The starting design was an antibody Fv that sat against the β-strands of its target, the small subunit of acetolactate synthase 2. Every structure and outcome described here was computed, and none was measured.

Target sequence: MKTKQYNFMIKAYYRLGVLERMLRVIRHRGGYIHQMQMAESGAETLELSLTLSTERPPELLQAQLNKLVDVITTEIAPK

Starting design: VH: EVQLVESGPGLVKPSETLSLTCTVSRFSIKYRAWTWIRQPPGKGLEWIGGINSIGNIYYSSWAKSRVTISVDTSKNQFSLKLSSVTAADTAVYYCARINPFPTLSPSGLDLWGQGTLVTVSS VL: DIQMTQSPSSLSASVGDRVTITCQSIKSSERVFLGWYQQKPGKAPKLLIYEATNLQSGVPSRFSGSGSGTDFTLTISSLQPEDFATYYCAGIIYKRLLLTFGQGTKVEIK

Here is the predicted structure of the unmutated complex.
């Protein structure tokens, strides 16, 4: 059975370990990453674009990402 | 193109409630953040409050006791109620979009309504 | 609330002059993102510069922004007649939504 794909956009403070913490949350919450692009945006911030699939509601992953202290915001667009 | 339009009464009596609605076209208000800003005649811009990108509502310190901001996603609208108005609340009221993502579009207050003048007068 | 101090409150300059407007915020535990806005009489403000240094599309290259942390500058390298306006800085904290405008700077052409 095919898992639905979603586009996530995350803006975060660019501090040591923030990328690893975001990826850990995605893995722990059942996200499978198909494509990822990271770019530094402004001083000390980063944007992360992801195409990922999950069998769980993607809003739960969004909520967990937004709880990270260095994550500013997460948006989800349908694929 | 995305448009924001403020609507509501242009004249409000002292002690009553000022009520405005921002209608957003060609973009869903469940994305980005949305805010109310006012400008008394001849004066500077003053932030009132807004809805952040995850749906939480925040107010400036002066607004907390008198302002209620609400959202209606089915109508693609967000609204402002300011209670117990006085002449000091006479201003042009703007709604605006806040974009946190510079790679999608410029970040910050990237779209503004035209503004609507609300006069508080007997 | 974010504290923002903008100076000067007004200035007069000739066409071709370099104009500098400054904005200072109080240091915050959360990152404050600064933008510069232009407002002409009877109109809504327009975004000129976002995240302190980035030019909005369609804004002439004579506009530039600099600074980081708490001290920020808008520069117009060669003032043109259409640059008569009031300029505002605004500081935003996105995660917990807080927004504050500077007091504004009215730029008048001599």
């Amino acid at each position: 059975m095919k898992t639905k794909q979603y586009n996530f956009m995350i803006k975060a403070y660019y501090r040591l370990g923030v990328l690893e913490r975001m990826l850990r949350v995605i893995r722990h919450r059942g996200g499978y990453i198909h494509q990822m692009q990271m770019a530094e945006s402004g001083a000390e911030t980063l944007e992360l674009s992801l195409t990922l699939s999950t069998e769980r509601p993607p809003e739960l992953l969004q909520a967990q990402l937004n709880k990270l202290v260095d994550v500013i915001t997460t948006e989800i667009a349908p694929k | 193109e995305v448009q924001l339009v403020e609507s509501g009464p242009g004249l409000v009596k002292p002690s009553e409630t000022l009520s405005l609605t921002c209608t957003v076209s060609r973009f869903s208000i469940k994305y980005r953040a949305w805010t109310w800003i006012r400008q008394p005649p001849g004066k500077g811009l003053e932030w009132i409050g807004g809805i952040n990108s995850i749906g939480n509502i925040y107010y400036s310190s002066w607004a907390k006791s008198r302002v209620t901001i609400s959202v209606d996603t089915s109508k693609n609208q967000f609204s402002l109620k300011l209670s117990s108005v006085t002449a000091a609340d006479t201003a042009v009221y703007y709604c605006a979009r806040i974009n946190p993502f510079p790679t999608l579009s410029p970040s910050g207050l990237d779209l503004w309504g035209q503004g609507t003048l609300v006069t508080v007068s007997s | 609330d974010i504290q923002m101090t903008q100076s000067p409150s007004s200035l007069s300059a000739s066409v071709g002059d370099r104009v500098t407007i400054t904005c200072q915020s109080i240091k915050s535990s959360e990152r404050v993102f600064l933008g510069w806005y232009q407002q002409k009489p009877g109109k809504a403000p327009k975004l000129l510069i976002y995240e302190a240094t980035n030019l909005q599309s369609g804004v002439p290259s004579r506009f530039s922004g600099s600074g980081s942390g708490t001290d920020f500058t808008l520069t117009i390298s060669s003032l043109q007649p259409e640059d008569f306006a009031t300029y505002y800085c605004a500081g935003i904290i996105y995660k917990r939504l807080l927004l504050t405008f500077g007091q504004g700077t009215k730029v008048e052409i001599k």

Binder residues carry H: or L: for the heavy or light chain, and target residues have no prefix. Numbering runs sequentially along each chain and follows no antibody scheme.

In CDR-H3, H:Phe101 lay across Met9, Ile10, Lys11, Glu47, Thr73 and Glu75. Nearby, H:Pro100 made a backbone hydrogen bond to Lys11, H:Thr103 hydrogen-bonded to Glu47, and H:Leu104 rested on Met9. Salt bridges joined H:Arg32 to Glu75 and L:Glu51 to Lys11, while L:Phe33, L:Tyr94 and L:Lys95 gathered around Ile72. This design was the initial reference, the best design so far, from which a candidate was made and against which it was judged.

Swapping in aspartate for H:Tyr31 was predicted to leave the Fv about as good a binder as before. The CDR-H1 tyrosine had leaned on Glu75, whereas the shorter aspartate only grazed Glu75, Ile76 and Pro78. H:Ser53 and H:Pro100 both gained contact with Glu75, which may have made up for the missing ring. The reference was unchanged.

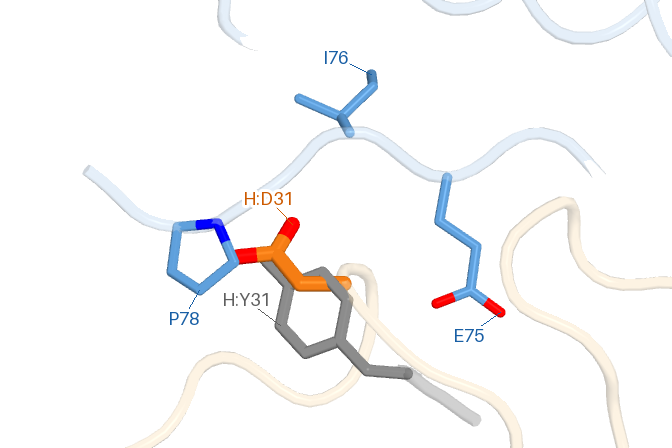
Aspartate (orange) in place of H:Tyr31 (gray), with target residues Glu75, Ile76 and Pro78 in blue. Dashes in these pictures mark polar contacts in a single prediction; some don't hold up in repeat predictions, and the text doesn't count them.

Leucine in place of L:Phe33, aspartate in place of L:Glu51 and proline in place of L:Lys95 made for a weaker predicted binder. The phenylalanine had touched Lys11, Thr45 and Ile72, the glutamate had paired with Lys11, and the lysine had hydrogen-bonded to the backbone of Asn66, Leu68 and Val71. The candidate could not be placed reliably and was dropped. Proline cannot donate those bonds and aspartate has less reach than glutamate, but no single swap could be blamed.

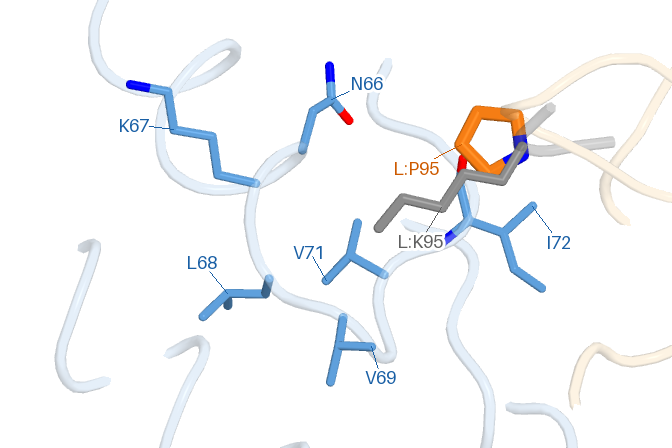
Proline in place of L:Lys95, overlaid on the earlier pose beside Asn66, Leu68, Val71 and Ile72.

With arginine in place of H:Phe101 and phenylalanine in place of L:Tyr94, predicted binding suffered badly. H:Phe101 had covered the middle of the site, and L:Tyr94 had rested on Ile72. No dependable pose emerged, and the reference stood. Trading a central aromatic ring for a flexible, charged side chain seemed a likelier cause than removing a hydroxyl, although the swaps were not separated.

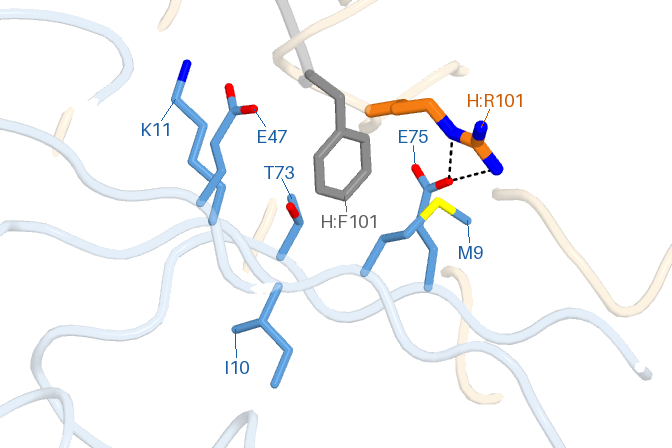
Arginine in place of H:Phe101, with Met9, Ile10, Lys11, Glu47, Thr73 and Glu75.

Carrying glycine in place of H:Thr103, the Fv was expected to attach less firmly. Threonine had held Glu47 through both backbone and side-chain hydrogen bonds, while the candidate's contacts were uncertain. Glycine removed the side chain and may also have loosened CDR-H3. It was not kept.

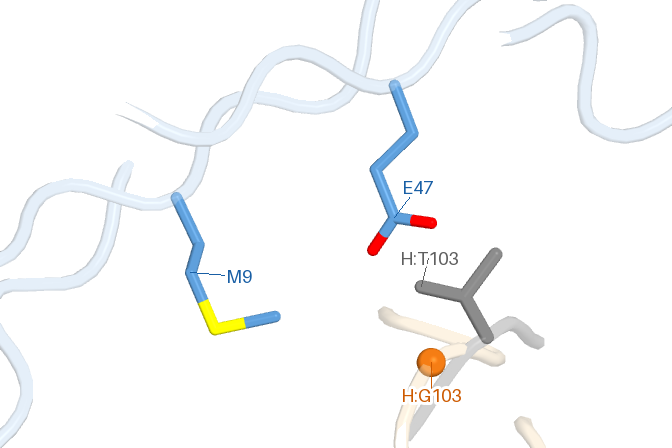
Glycine in place of H:Thr103, with Met9 and Glu47.

Swapping in aspartate for H:Ser107 was predicted to make the Fv a far stronger binder. Neither residue made steady contact with the target from this CDR-H3 position. Elsewhere, H:Ser53 gained a hydrogen bond to the Thr74 backbone, H:Phe101 reached Thr74, and H:Tyr31 reached Pro78. Contacts were lost between H:Pro102 and Glu47, L:Tyr94 and Ile72, and L:Lys95 and Asn66. This exchange did not clearly explain so large a gain, which may have arisen indirectly through the shape of the loop. The candidate became the reference.

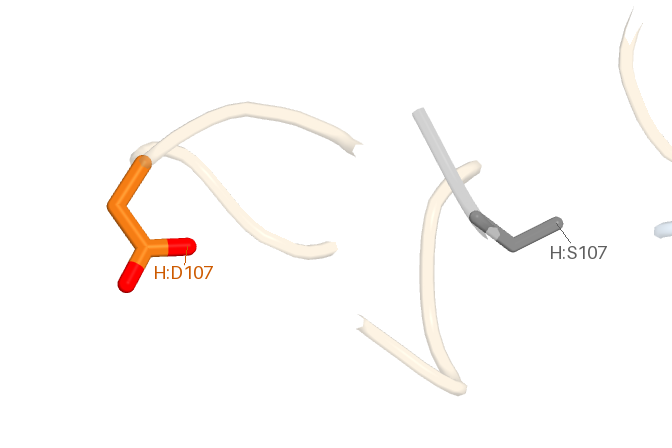
Aspartate in place of H:Ser107, with the earlier binder overlaid on the candidate's pose and no target residue near enough to draw.

Glutamate in place of H:Thr103 left a much weaker binder in the prediction. Threonine had hydrogen-bonded to Glu47, but the candidate had no trustworthy pose and was set aside. A carboxylate here would probably have faced that of Glu47, replacing a hydrogen-bond donor with a repelling charge.

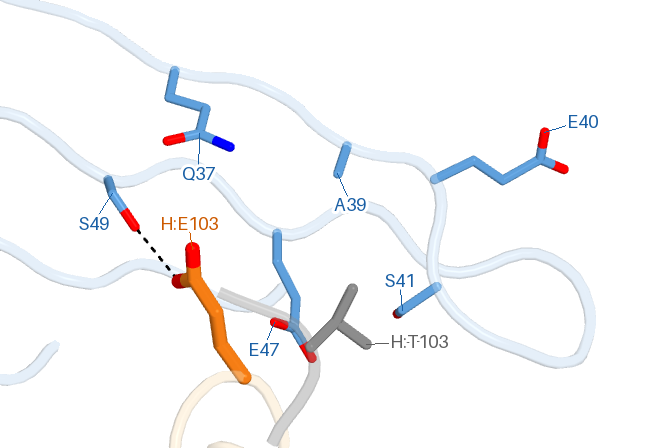
Glutamate in place of H:Thr103, with Gln37, Ala39, Glu40, Ser41, Glu47 and Ser49.

With lysine in place of H:Thr103, computed binding improved. Lysine gave up the side-chain hydrogen bond to Glu47 but kept the backbone one, and it lay along Ser41 and Glu47. The neighbouring H:Leu104 also gained contact with Met38. A long, positive side chain plausibly suited this acidic patch, although no salt bridge appeared. The lysine was carried forward.

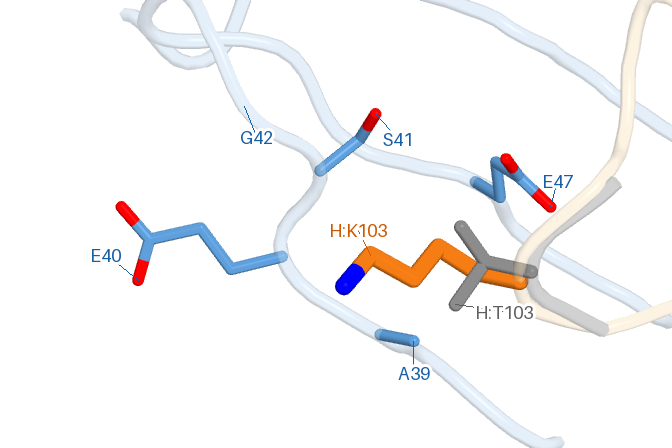
Lysine in place of H:Thr103, with Ala39, Glu40, Ser41, Gly42 and Glu47.

Carrying proline in place of H:Phe101 and tyrosine in place of L:Phe33, the Fv was predicted to attach far less firmly. The heavy-chain ring had spanned Met9 to Lys11 and Thr73 to Glu75, and the light-chain ring had met Lys11, Thr45 and Ile72. The new contacts could not be established. Proline would cover less surface and constrain the loop backbone, though the added tyrosine hydroxyl may have contributed too. Both phenylalanines stayed.

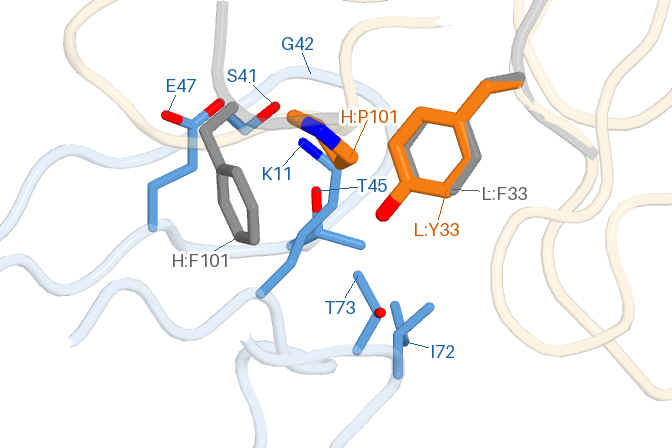
Proline in place of H:Phe101 and tyrosine in place of L:Phe33, overlaid on the earlier pose near Lys11, Thr45, Glu47, Ile72 and Thr73.

Swapping in methionine for H:Trp34 and leucine for H:Ile54 gave a stronger predicted binder. Neither residue at H:34 steadily touched the target. In CDR-H2, isoleucine had met only Asn66, whereas leucine lay against both Gln62 and Asn66, a turn apart on a helix. H:Ser53 gained a backbone hydrogen bond to Gln62, and H:Tyr31 left Glu75 and Ala77 to bond with Glu59, while H:Arg32 lost its backbone bond to Glu75. Leucine may have fitted the helix better, but the credit belonged to the pair, and both entered the reference.

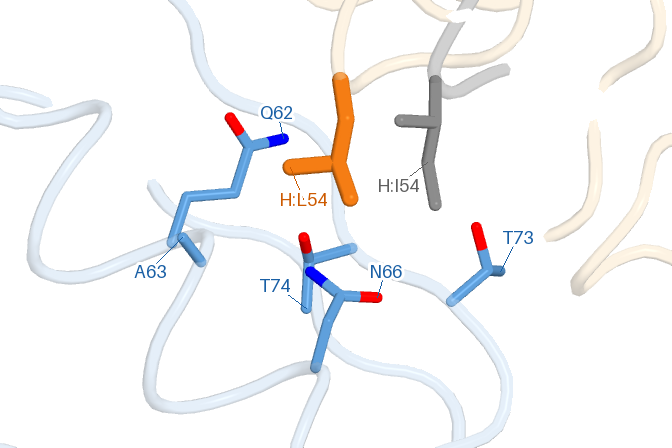
Leucine in place of H:Ile54, with Gln62, Ala63, Asn66, Thr73 and Thr74.

Isoleucine back in place of H:Leu54, together with threonine in place of L:Tyr94, left a weaker binder as modelled. Isoleucine kept Gln62 but lost Asn66. In CDR-L3, tyrosine had covered Lys11, Ile72 and Thr73, while the smaller threonine reached only Ile72, and L:Phe33 also parted from Lys11. Thinner packing at either site may have outweighed new hydrogen bonds elsewhere to Gln62 and Thr45. Neither swap was kept.

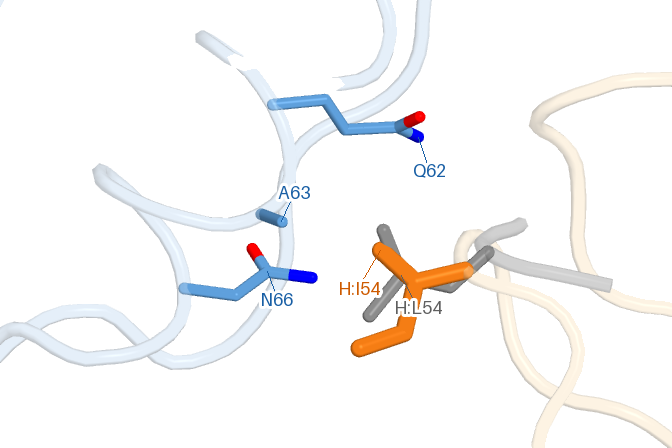
Isoleucine in place of H:Leu54, with Gln62, Ala63 and Asn66.

With aspartate in place of H:Tyr31, proline in place of H:Gly108 and lysine in place of L:Arg31, predicted binding improved. The CDR-L1 arginine had simply rested on Tyr13, and lysine added a backbone hydrogen bond to it and contact with Ala43. H:108 made no steady contact before or after, though proline may have stiffened CDR-H3. The aspartate lost the tyrosine's hydrogen bond to Glu59 and put a like charge beside that residue. Since it had been neutral alone in the starting design, the other swaps were likelier sources of the gain, but neither was isolated. All three joined the reference.

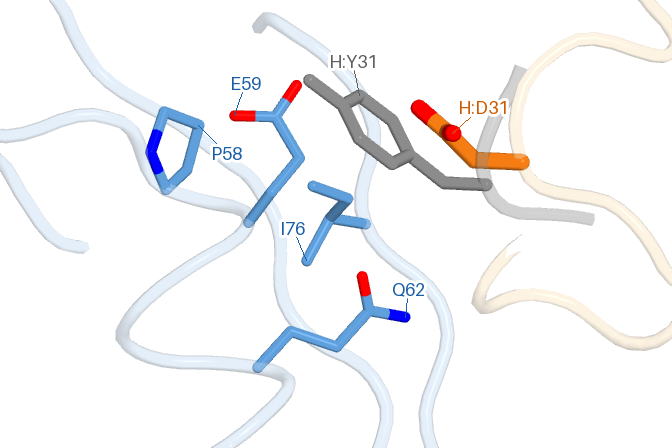
Aspartate in place of H:Tyr31, with Pro58, Glu59, Gln62 and Ile76.

Carrying tyrosine in place of H:Lys103, isoleucine in place of H:Ser105 and leucine in place of L:Glu30, the Fv was expected to hold on much less firmly. The lysine had lain against Ala39, Ser41 and Glu47, while the serine had only brushed Met9 and Glu47, and the glutamate Tyr13. The candidate's position was unresolved, and it was discarded. Lost positive charge near Glu47 or crowding by bulkier side chains could have been responsible.

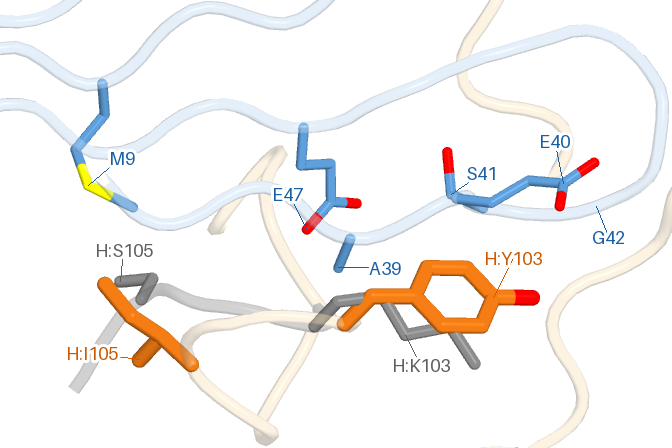
Tyrosine in place of H:Lys103 and isoleucine in place of H:Ser105, with Met9, Ala39, Ser41 and Glu47.

Swapping in phenylalanine for both H:Pro100 and H:Lys103 was computed to leave a far weaker binder. H:Phe100 kept the proline's contacts with Lys11 and Thr73, and H:Phe103 kept Ser41 and Glu47, losing only Ala39. In the light chain, however, L:Lys31 lost its bond to Tyr13, L:Phe33 left Ile72, and L:Tyr94 left Thr73. The added bulk may have unsettled that chain, but the local contacts did not explain the size of the loss. The reference was retained.

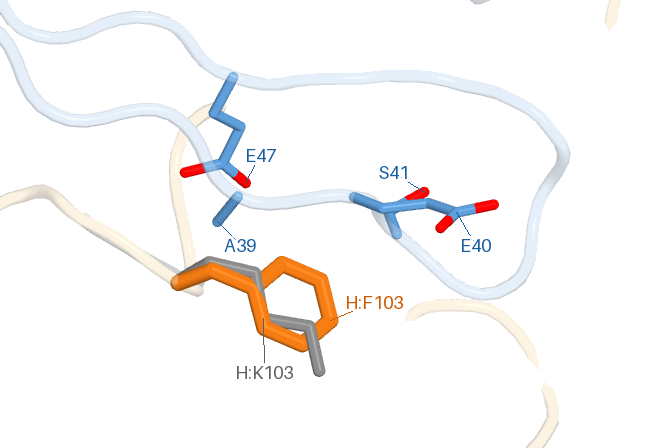
Phenylalanine in place of H:Lys103, with Ala39, Glu40, Ser41 and Glu47.

Proline in place of H:Ser53, asparagine in place of H:Ile98 and threonine in place of L:Ser29 produced a much weaker predicted binder. H:Ser53 had hydrogen-bonded to the Thr74 backbone, whereas proline, which has no donor, merely skimmed Met9. H:98 lost a faint contact with Glu75, and L:29 had no steady contact in either form. Links from H:Arg32 to Ile76, H:Leu54 to Gln62 and H:Arg97 to Glu75 also vanished, suggesting that the heavy chain had shifted. The swaps were rejected together.

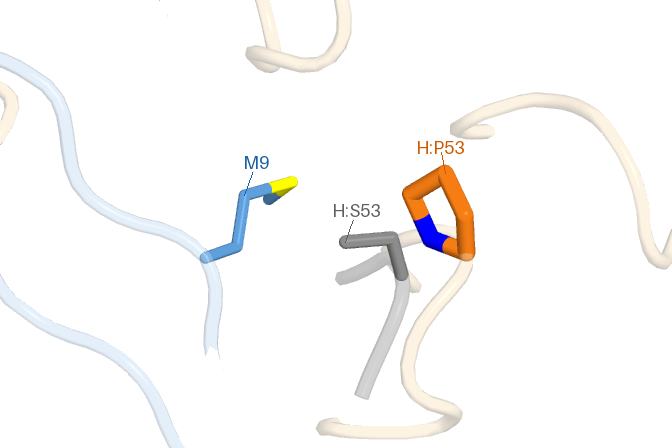
Proline in place of H:Ser53 near Met9, with the earlier binder overlaid on the candidate's pose.

With tyrosine in place of H:Arg32, modelled binding suffered severely. The CDR-H1 arginine had formed a salt bridge with Glu75 and a hydrogen bond to the Ile76 backbone, but tyrosine only rested on Pro78. The salt bridge from H:Arg97 to Glu75 disappeared as well, as did the contact between H:Phe101 and Thr74. This single swap suggested that charge pairing at Glu75 helped seat the heavy chain, and the arginine stayed.

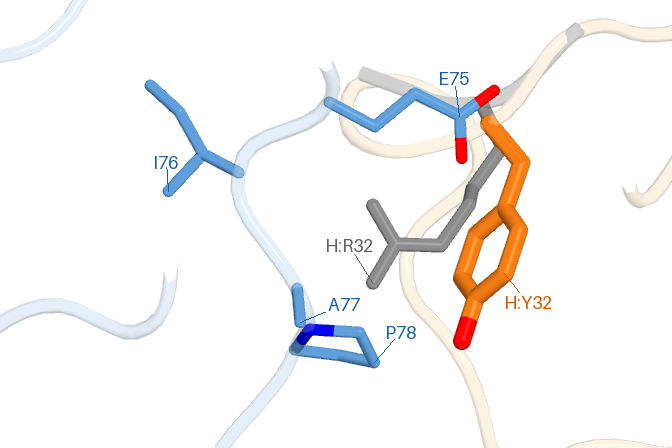
Tyrosine in place of H:Arg32, with Glu75, Ile76, Ala77 and Pro78.

The best design overall carried H:Asp31, H:Met34, H:Leu54, H:Lys103, H:Asp107, H:Pro108 and L:Lys31. Its interface was modelled with confidence, and it was predicted to bind far better than the starting design.

Final design: VH: EVQLVESGPGLVKPSETLSLTCTVSRFSIKDRAMTWIRQPPGKGLEWIGGINSLGNIYYSSWAKSRVTISVDTSKNQFSLKLSSVTAADTAVYYCARINPFPKLSPDPLDLWGQGTLVTVSS VL: DIQMTQSPSSLSASVGDRVTITCQSIKSSEKVFLGWYQQKPGKAPKLLIYEATNLQSGVPSRFSGSGSGTDFTLTISSLQPEDFATYYCAGIIYKRLLLTFGQGTKVEIK

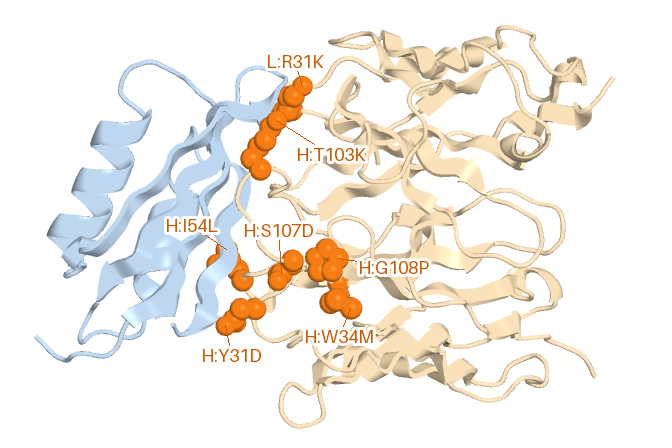
The whole final complex, with the target pale blue, the binder pale orange and side chains that differ from the start as orange spheres.

For this target, the predictions favored an aromatic centre flanked by positive charges: phenylalanine at H:101 across the strands, arginine at H:32 paired with Glu75 alongside H:Arg97, and lysine at H:103 along Glu47. Aspartate at H:107 was strongly favored for no evident reason, even though it ended up near the like charge of Glu75. Grouped swaps, which were also the only tests of H:101, gave more tentative support to serine at H:53 for the Thr74 backbone, leucine at H:54 against the helix, and aromatic rings at L:33 and L:94 over Lys11 and Ile72. The same held for glutamate at L:51 opposite Lys11, and lysines at L:31 and L:95 beside Tyr13 and Val71. The predictions disfavored glutamate or glycine at H:103 and tyrosine at H:32. They also went against combinations that put aromatic bulk at H:100 or H:103, removed the ring at H:101, or replaced the hydrogen-bond donors at H:53 or L:95 with proline.